Student: The target is arginine–tRNA ligase from Streptomycetaceae, possibly just one domain of it: MTPAQLSSTVQHVLRGAVGDAAPGRVVVESPPRRGSGDYATGAVLQAARASGKDVRRLAGTVADTLAGESGVAGVEVQGPGFLNVTLDVEGRAALVRALTGPDHSTPDAPAQDVSRWAAATGETPEASLPRTDGSSLFRVQYAHARTRALLRNATDLGLRPEAGAGGHGYGAPAERRLLALLADQRRIVEAGDAGRLARHLTAVADACPVFHEACPPLPRGDEKPGAAHRARLALTEACGTVLAGGLSQLGVTAPAHL

The starting nanobody, numbered sequentially along its chain, is: EVQLVESGGGLVQPGGSLTLSCAASGFTFSDANMAWYRQAPGKKRELVAGIYSNDYTEYADSVKGRFTISRDNAKNSVYLQMNSLRAEDTAVYYCAAVPEYSWLRINDIDYWGQGTLVTVSS

Co-folded model of the target and the binder:
């Protein structure tokens, strides 16, 4: 289940409960505290204020309907009336699948990229010139190139990405962190703030090596290729897709090789 | 035009008290979620306390039981009562606003004040 799918379902349920008082746009985001589920929405607070209905009752009605949705393990009401949604194994696999798209790698354009990254971040162009871990531009572009390299190596081994292969639930801490960041990007792009998007891409890029170290997508040593490798390759492919899409939104290239 | 104007910062001894105020204009205050954030030198900006349009409150663990956030919709103002101040509370304190029904998280804050300095020094 994607944030967009959850948003559409919540909007539909709220229209049924409160009619025209339902918000025209349902914002879905990551919960504020670790362990509070996969998604959060304040749409019930908004609908309750517009309709005059009790927040807690309306939240209960919406939560009960959402708990019956495919890919939802549970729904909790938290804080002032936020709905926190936990996905099941199939819901997370479907999210990885939906985040995956075509290879949108672009040829390297260092001078243009430095200029556009500086404009987005407010950093000096000089801060982005070094191709080292000290440069956020480099870390983002390298993370993208690394995802493409892993996918090329997988092809050479006869491995194909397969989201949720063998019932893989993406439950490891590094997988959960990366998946939450990837799911959030559409909302951040829609906000239209280039600086926020650049910071978000940096967070995605910094989460990638943690994921690859904890959950190797390619066999190591004498390991045989298996379902877990195919599932992790699918998350790797989703990461590359999301990084390339964010870079494109900033007018920055996403090279397949660095 | 949205404005958030903080006041009440200053120098105080450990164990002392301060009250911060934030006067808001340029949006429907009663619909907004309001927060106090702080930033110590060399540290990231962090949530101190939040108050939602329905008066639900939340606090950072480090200030729970010592600080109290409140709002006055008639005066378009939010307050932070700070008691039992410690040296580690030294920071610039920022008023923050979200006019939409969203969480009070740093990346979702729509508007920031200029900040007011609180120094806790023995």
């Amino acid at each position: 289940m994607t944030p967009a799918q959850l948003s559409s379902t919540v909007q539909h349920v709220l229209r049924g409960a409160v009619g025209d008082a339902a918000p025209g746009r349902v914002v879905v985001e990551s919960p504020p505290r670790r362990g509070s589920g996969d998604y959060a929405t304040g749409a019930v607070l908004q609908a309750a204020r517009a309709s005059g209905k009790d927040v807690r009752r309306l939240a209960g009605t919406v939560a009960d309907t959402l708990a019956g949705e495919s890919g939802v393990a549970g729904v909790e009401v938290q804080g002032p009336g936020f709905l926190n949604v936990t996905l099941d194994v199939e819901g997370r696999a479907a999210l990885v699948r939906a985040l995956t798209g075509p290879d949108h790698s672009t040829p390297d354009a260092p001078a243009q990229d430095v200029s556009r990254w500086a404009a987005a971040t407010g950093e000096t162009p000089e801060a982005s010139l070094p191709r080292t871990d000290g440069s956020s531009l480099f870390r983002v572009q390298y993370a993208h190139a690394r995802t493409r390299a892993l996918l090329r190596n997988a092809t050479d081994l006869g491995l194909r990405p397969e989201a949720g292969a063998g019932g893989h639930g993406y439950g490891a801490p590094a997988e959960r962190r990366l998946l939450a960041l990837l799911a959030d990007q559409r909302r951040i792009v829609e906000a239209g703030d280039a600086g926020r998007l650049a910071r978000h891409l940096t967070a995605v890029a910094d989460a990638c090596p943690v994921f690859h170290e904890a959950c190797p997508p390619l066999p190591r040593g004498d390991e045989k290729p298996g379902a877990a490798h195919r599932a992790r390759l699918a998350l790797t492919e989703a990461c590359g897709t999301v990084l390339a899409g964010g870079l494109s939104q900033l007018g920055v290239t996403a090279p397949a090789h660095l | 035009e949205v404005q958030l104007v903080e006041s009440g910062g200053g120098l105080v001894q450990p164990g002392g008290s301060l009250t911060l105020s934030c006067a808001a204009s340029g949006f429907t205050f009663s619909d907004a979620n309001m927060a106090w954030y702080r930033q110590a030198p060399g540290k990231k900006r962090e949530l101190v306390a939040g108050i939602y349009s329905n008066d639900y409150t939340e606090y950072a663990d480090s200030v729970k039981g010592r600080f109290t956030i409140s709002r006055d919709n008639a005066k378009n103002s939010v307050y932070l009562q700070m008691n039992s101040l410690r040296a580690e509370d030294t920071a610039v304190y920022y008023c923050a606003a979200v006019p939409e029904y969203s969480w009070l998280r740093i990346n979702d804050i729509d508007y920031w004040g200029q900040g007011t300095l609180v120094t806790v020094s023995s």

Tutor: All structures and outcomes here come from a model's predictions, not from laboratory measurement.

Student: What does W103I+N107D do in the nanobody's CDR3 loop?

Tutor: It is expected to help, so this candidate becomes the template for further substitutions. The starting design has no reliable placement on the target. Now Ile103 rests against the target's Glu29, Pro32 and Phe82, with a backbone hydrogen bond to Glu29, while Asp107 only grazes target Arg196. Isoleucine may fit better than bulky tryptophan, though neither substitution is tested alone.

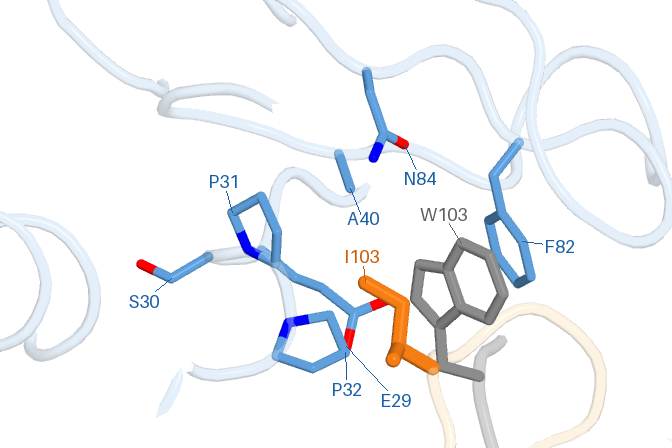
W103I is shown near target Glu29, Pro32 and Phe82, with the old side chain gray, the new one orange and target residues blue. Here and below, any dashes link polar atoms that lie close in one sampled model; the description keeps to bonds found in a majority of the models.

Student: How does E100A+I103K compare, in the same loop?

Tutor: Predicted affinity falls sharply. Alanine cannot keep the salt bridge from binder Glu100 to target Arg49, and lysine brings a charge to where Ile103 meets the target's nonpolar Pro32 and Phe82. Either could explain why the nanobody no longer has a dependable position.

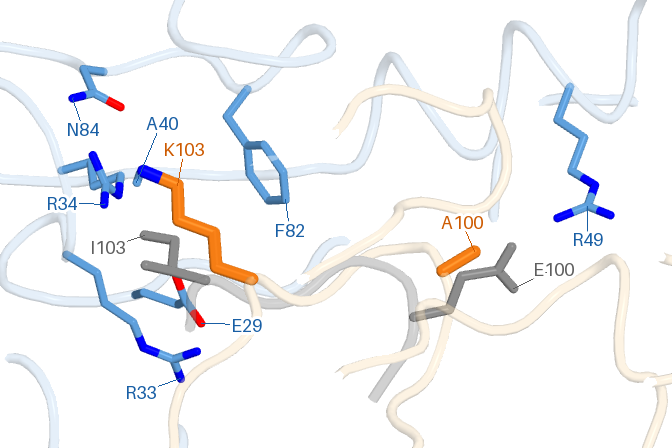
E100A+I103K is shown with target Glu29, Arg49 and Phe82.

Student: And Y56S+Y101H?

Tutor: That pair is computed to be highly unfavorable, and its placement is uncertain. In the template, CDR2's Tyr56 lies against target Gly79 and Pro80, while CDR3's Tyr101 contacts target Gly42, Leu45 and Gln46 and hydrogen-bonds to Arg49. The smaller replacements probably cover these surfaces less well.

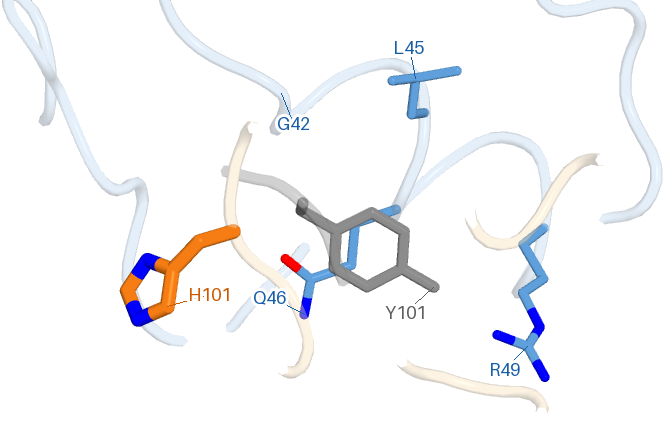
Y101H is laid onto the template's pose beside target Gly42, Leu45, Gln46 and Arg49.

Student: What about Y52M+Y56R, both in CDR2?

Tutor: The modelled interaction gets much weaker, with no clear binding arrangement. The binder's Tyr52 normally leans on target Pro80 and Phe82, and its Tyr56 on Gly79 and Pro80. Aromatic rings stack well against proline, and flexible methionine and arginine may be poor stand-ins.

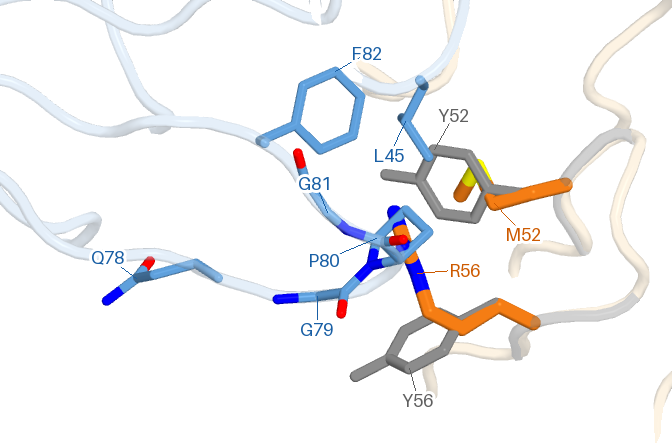
Y52M+Y56R is overlaid on the template's pose near target Gly79, Pro80 and Phe82.

Student: How does N54Y+R105F fare?

Tutor: It is far inferior by the score. Asn54 in CDR2 only brushes target Leu45 and Pro80, while Arg105 in CDR3 hydrogen-bonds to the backbone of target Ser30. Phenylalanine removes a positive charge near target Arg187, but its side chain cannot make that bond. Added bulk at 54 could also matter, though the structure is too uncertain to tell.

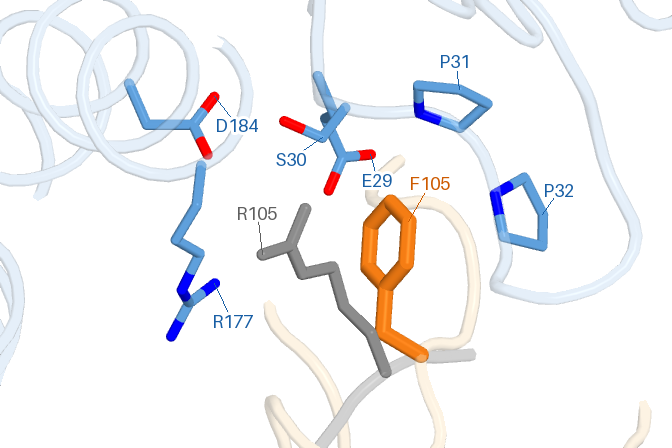
R105F appears with target Glu29, Ser30 and Pro32.

Student: What happens with Y101F+S102L in CDR3?

Tutor: Predicted affinity is about level, and the template stays. Phe101 keeps contact with target Gln46 but loses Gly42, Leu45 and, lacking a hydroxyl, the hydrogen bond to Arg49. Where the binder's Ser102 skims target Glu29 and Phe82, leucine presses against Val27 and Glu29. That gain may offset the loss.

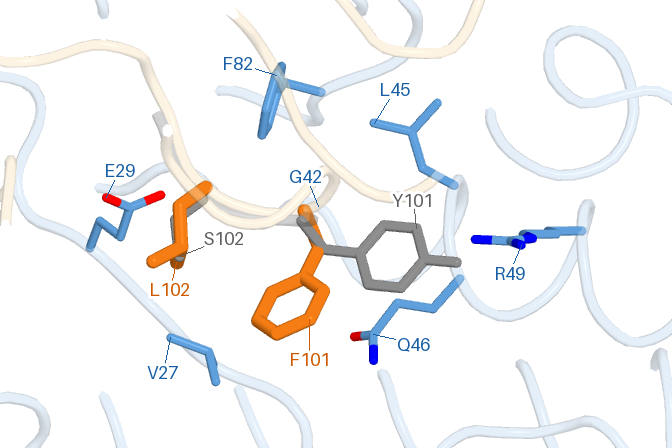
Y101F+S102L is drawn with target Val27, Glu29, Gln46 and Arg49.

Student: And Y52V+Y101H?

Tutor: This is expected to hurt badly, leaving no trustworthy placement. Valine probably cannot span target Pro80 and Phe82 as binder Tyr52 does, and histidine may not reproduce Tyr101's contacts around target Gln46 and Arg49. Both His101 candidates also lose a CDR2 tyrosine, so histidine's own effect is unknown.

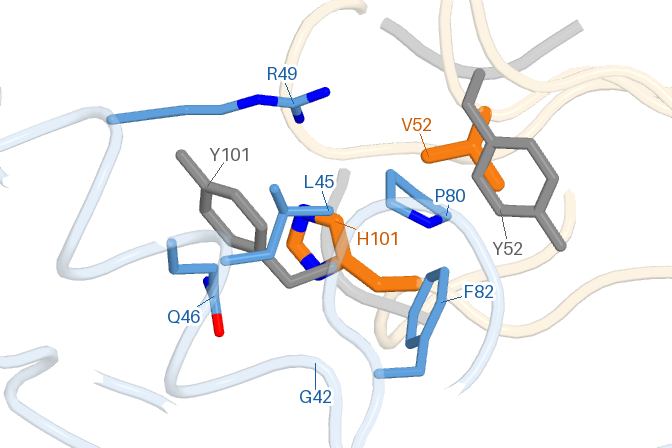
Y52V+Y101H is shown among target Gln46, Arg49, Pro80 and Phe82.

Student: What does E100Q+R105Y do?

Tutor: It is computed to be very unfavorable, and the complex is poorly defined. Glutamine resembles the binder's Glu100 in shape but lacks the charge for a salt bridge with target Arg49. Tyrosine replaces the arginine that bonds to target Ser30's backbone. Either polar contact could be the costly loss.

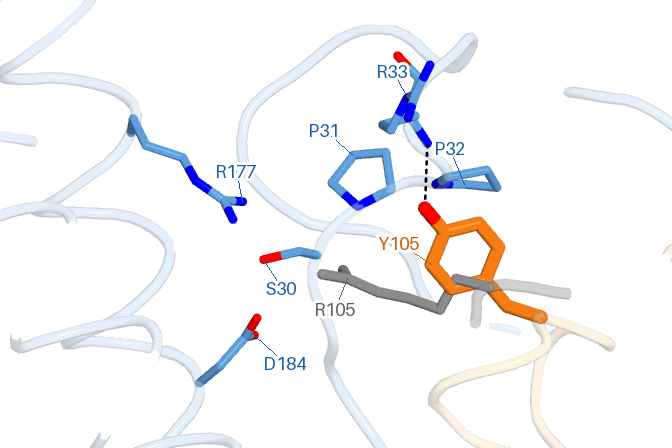
R105Y is pictured with target Ser30, Pro32 and Arg33.

Student: What about S102G+R105F?

Tutor: Predicted affinity drops steeply, and no convincing arrangement emerges. The binder again gives up the arginine that reaches target Ser30. Binder Ser102 has little contact to lose, though glycine could loosen the loop. The recurring loss of Arg105 is suggestive, but none of these candidates isolates it.

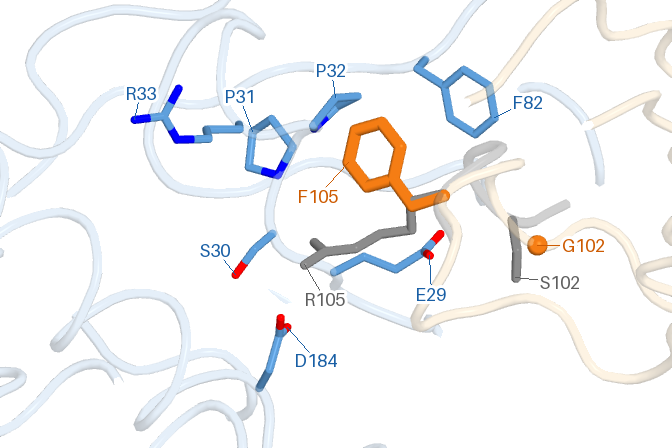
S102G+R105F is placed on the template's pose near target Glu29, Ser30 and Phe82.

Student: Where does Y101T+I103R rank?

Tutor: It is inferior by the score, and its position on the target is unresolved. Threonine is probably too short to reach from target Gly42 to Arg49 as binder Tyr101 does. Arginine, like lysine earlier, puts a long, charged side chain at 103, which may suit target Pro32 and Phe82 poorly.

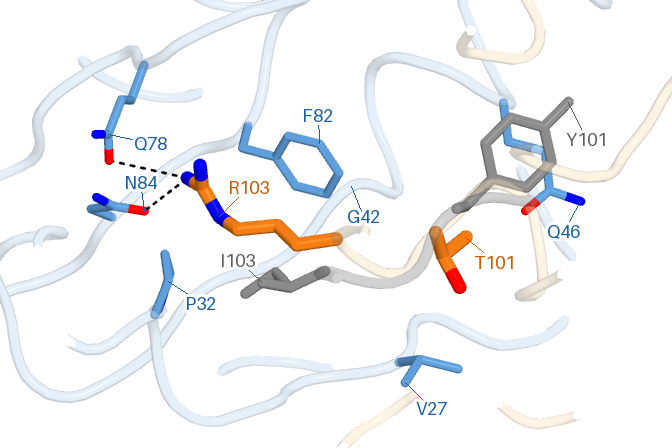
Y101T+I103R is shown with target Pro32, Gln46 and Phe82.

Student: How does Y101G+S102Y turn out?

Tutor: It is roughly tied by the score, so the template is kept. Binder Gly101 makes only glancing contacts, but Tyr102 hydrogen-bonds to target Arg25 and lies against Val27, and binder Glu100 gains contact with target Gln46. Tyr101 thus seems replaceable when its neighbors compensate.

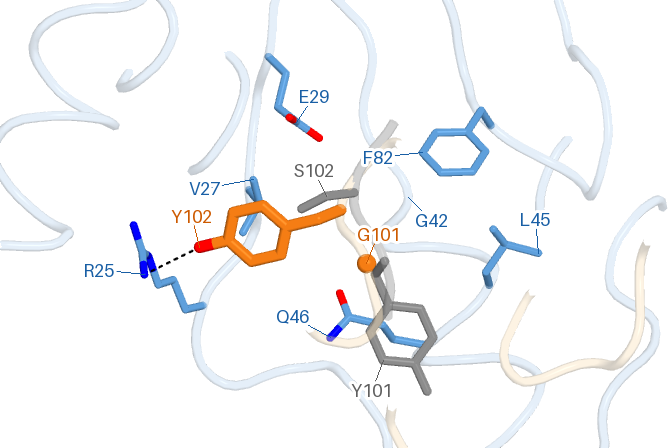
Y101G+S102Y appears with target Arg25, Val27 and Gln46.

Student: And S102G+I103A?

Tutor: The modelled interaction gets far weaker, with no settled placement. Alanine is nonpolar but probably too small to fill the space binder Ile103 occupies against target Glu29, Pro32 and Phe82. The adjacent glycine may also make the loop too flexible to hold its backbone bond to Glu29.

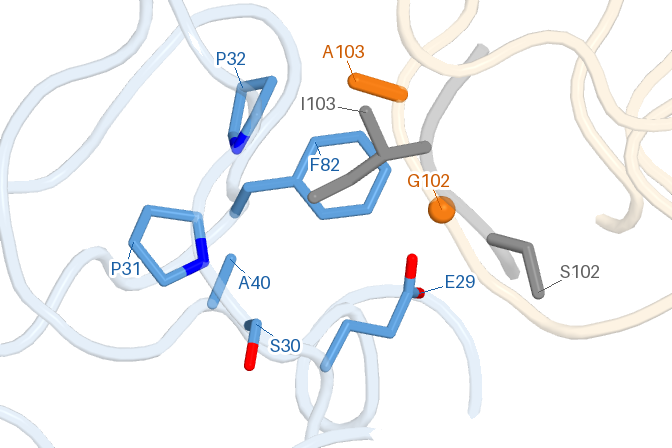
S102G+I103A is drawn beside target Glu29, Pro32 and Phe82.

Student: What comes of S102F+D108A?

Tutor: It is expected to hurt, and the arrangement becomes doubtful. Asp108 in CDR3 forms salt bridges with target Arg187 and Arg196, despite sitting near the like-charged Glu29, and alanine can form neither. Since leucine and tyrosine are tolerated at binder position 102, the lost charge is the likelier cause, although those candidates also change 101.

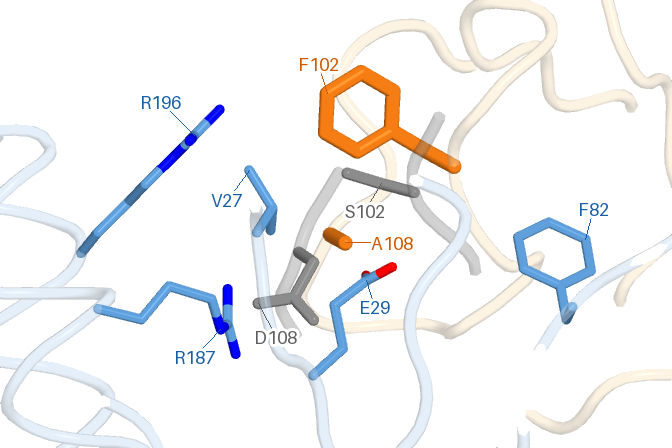
S102F+D108A is shown with target Val27, Glu29, Arg187 and Arg196.

Student: What about Y101F+I103F?

Tutor: This pair is computed to be unfavorable and lacks a reliable structure. Binder Phe101 has no hydroxyl for target Arg49, a loss tolerated earlier alongside Leu102. A ring at 103 may crowd target Pro32 and Phe82, as the starting tryptophan might, but the two effects cannot be separated.

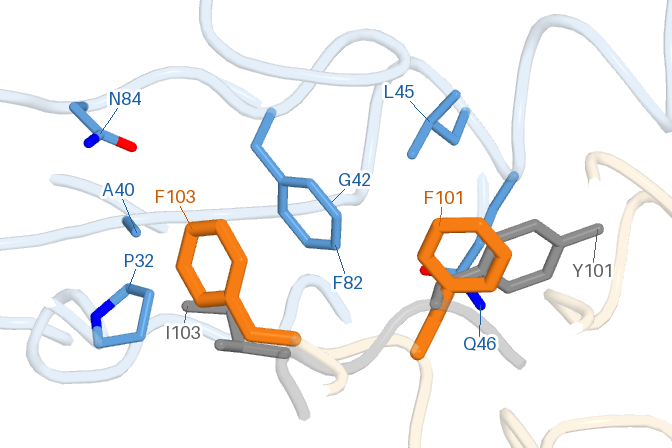
Y101F+I103F is pictured among target Pro32, Leu45, Gln46 and Phe82.

Student: How does R105H+D108W compare?

Tutor: Predicted affinity falls, and the placement is again unclear. Histidine may not reach target Ser30 as binder Arg105 does. Tryptophan replaces Asp108 with an uncharged, bulky ring, so the salt bridges to target Arg187 and Arg196 cannot form, which plausibly contributes.

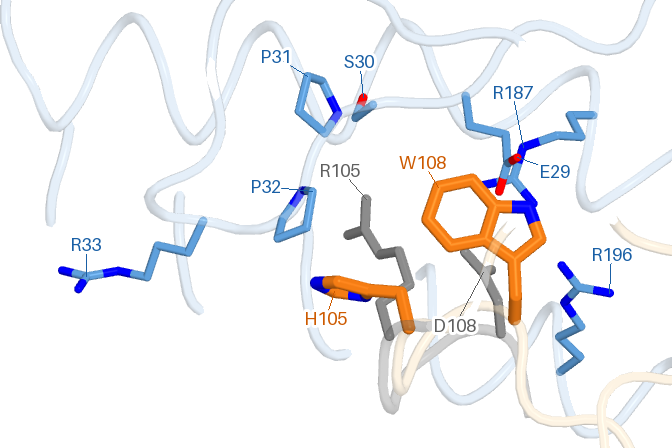
R105H+D108W is laid onto the template's pose near target Ser30, Arg187 and Arg196.

Student: And I103V+I106E?

Tutor: The modelled interaction gets much stronger, and this candidate becomes the template. Binder Val103 keeps all of isoleucine's contacts. Ile106 has no consistent partner, whereas Glu106 forms salt bridges with target Arg33 and Arg34, hydrogen-bonds to Arg33's backbone and rests against Pro32 and Arg33.

Target Arg34 also gains contact with the binder's framework Leu47, a salt bridge with its Glu58 and a backbone hydrogen bond with its Leu104. Binder Asp108 is no longer close to target Glu29, and Arg105 loses its bond to target Ser30, so that bond appears dispensable. The contacts suggest that glutamate anchors this positively charged loop, though neither substitution is isolated.

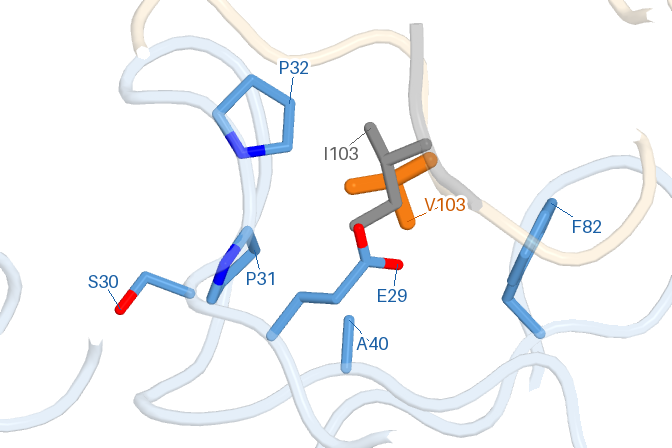
I103V is shown with target Glu29, Pro32 and Phe82.

Student: Which candidate ranks highest overall?

Tutor: That last one, which is far superior to the start by the score and has a confidently predicted interface. Relative to the start it carries W103V+I106E+N107D: EVQLVESGGGLVQPGGSLTLSCAASGFTFSDANMAWYRQAPGKKRELVAGIYSNDYTEYADSVKGRFTISRDNAKNSVYLQMNSLRAEDTAVYYCAAVPEYSVLREDDIDYWGQGTLVTVSS

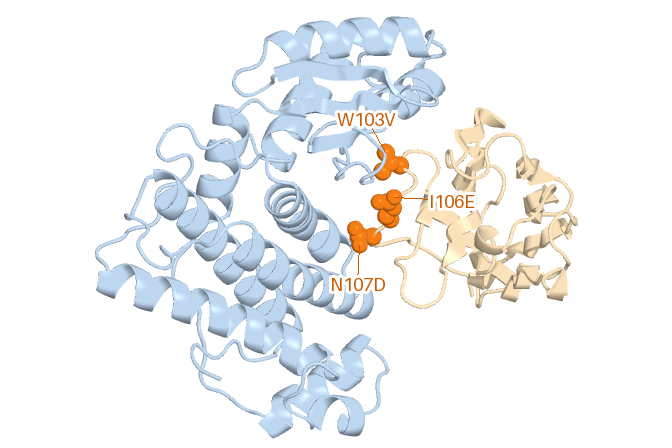
The whole final complex has the target in pale blue and the binder in pale orange, with the side chains of W103V+I106E+N107D as orange spheres.

Student: What does this target want from a binder?

Tutor: The predictions favor acidic side chains facing its arginines. Binder Asp31 and Glu100 pair with target Arg49, Glu58 with Arg34, Glu106 with Arg33 and Arg34, Asp107 with Arg33 and Arg177, Asp108 with Arg187 and Arg196, and Asp110 with Arg196.

They also favor a branched nonpolar residue, valine or isoleucine, at binder position 103 against target Pro32 and Phe82, and tyrosines at 52 and 56 around target Pro80. Binder Arg105, which ends up in a salt bridge with target Glu29, seems worth keeping. Positions 101 and 102 allow some exchange, apparently when one makes up for contacts the other loses.

The predictions disfavor candidates that remove the acids at 100 or 108, replace those CDR2 tyrosines, put glycine at 102, or make 103 positively charged, aromatic or tiny. Because every candidate changes two residues, these single-position preferences remain inferences.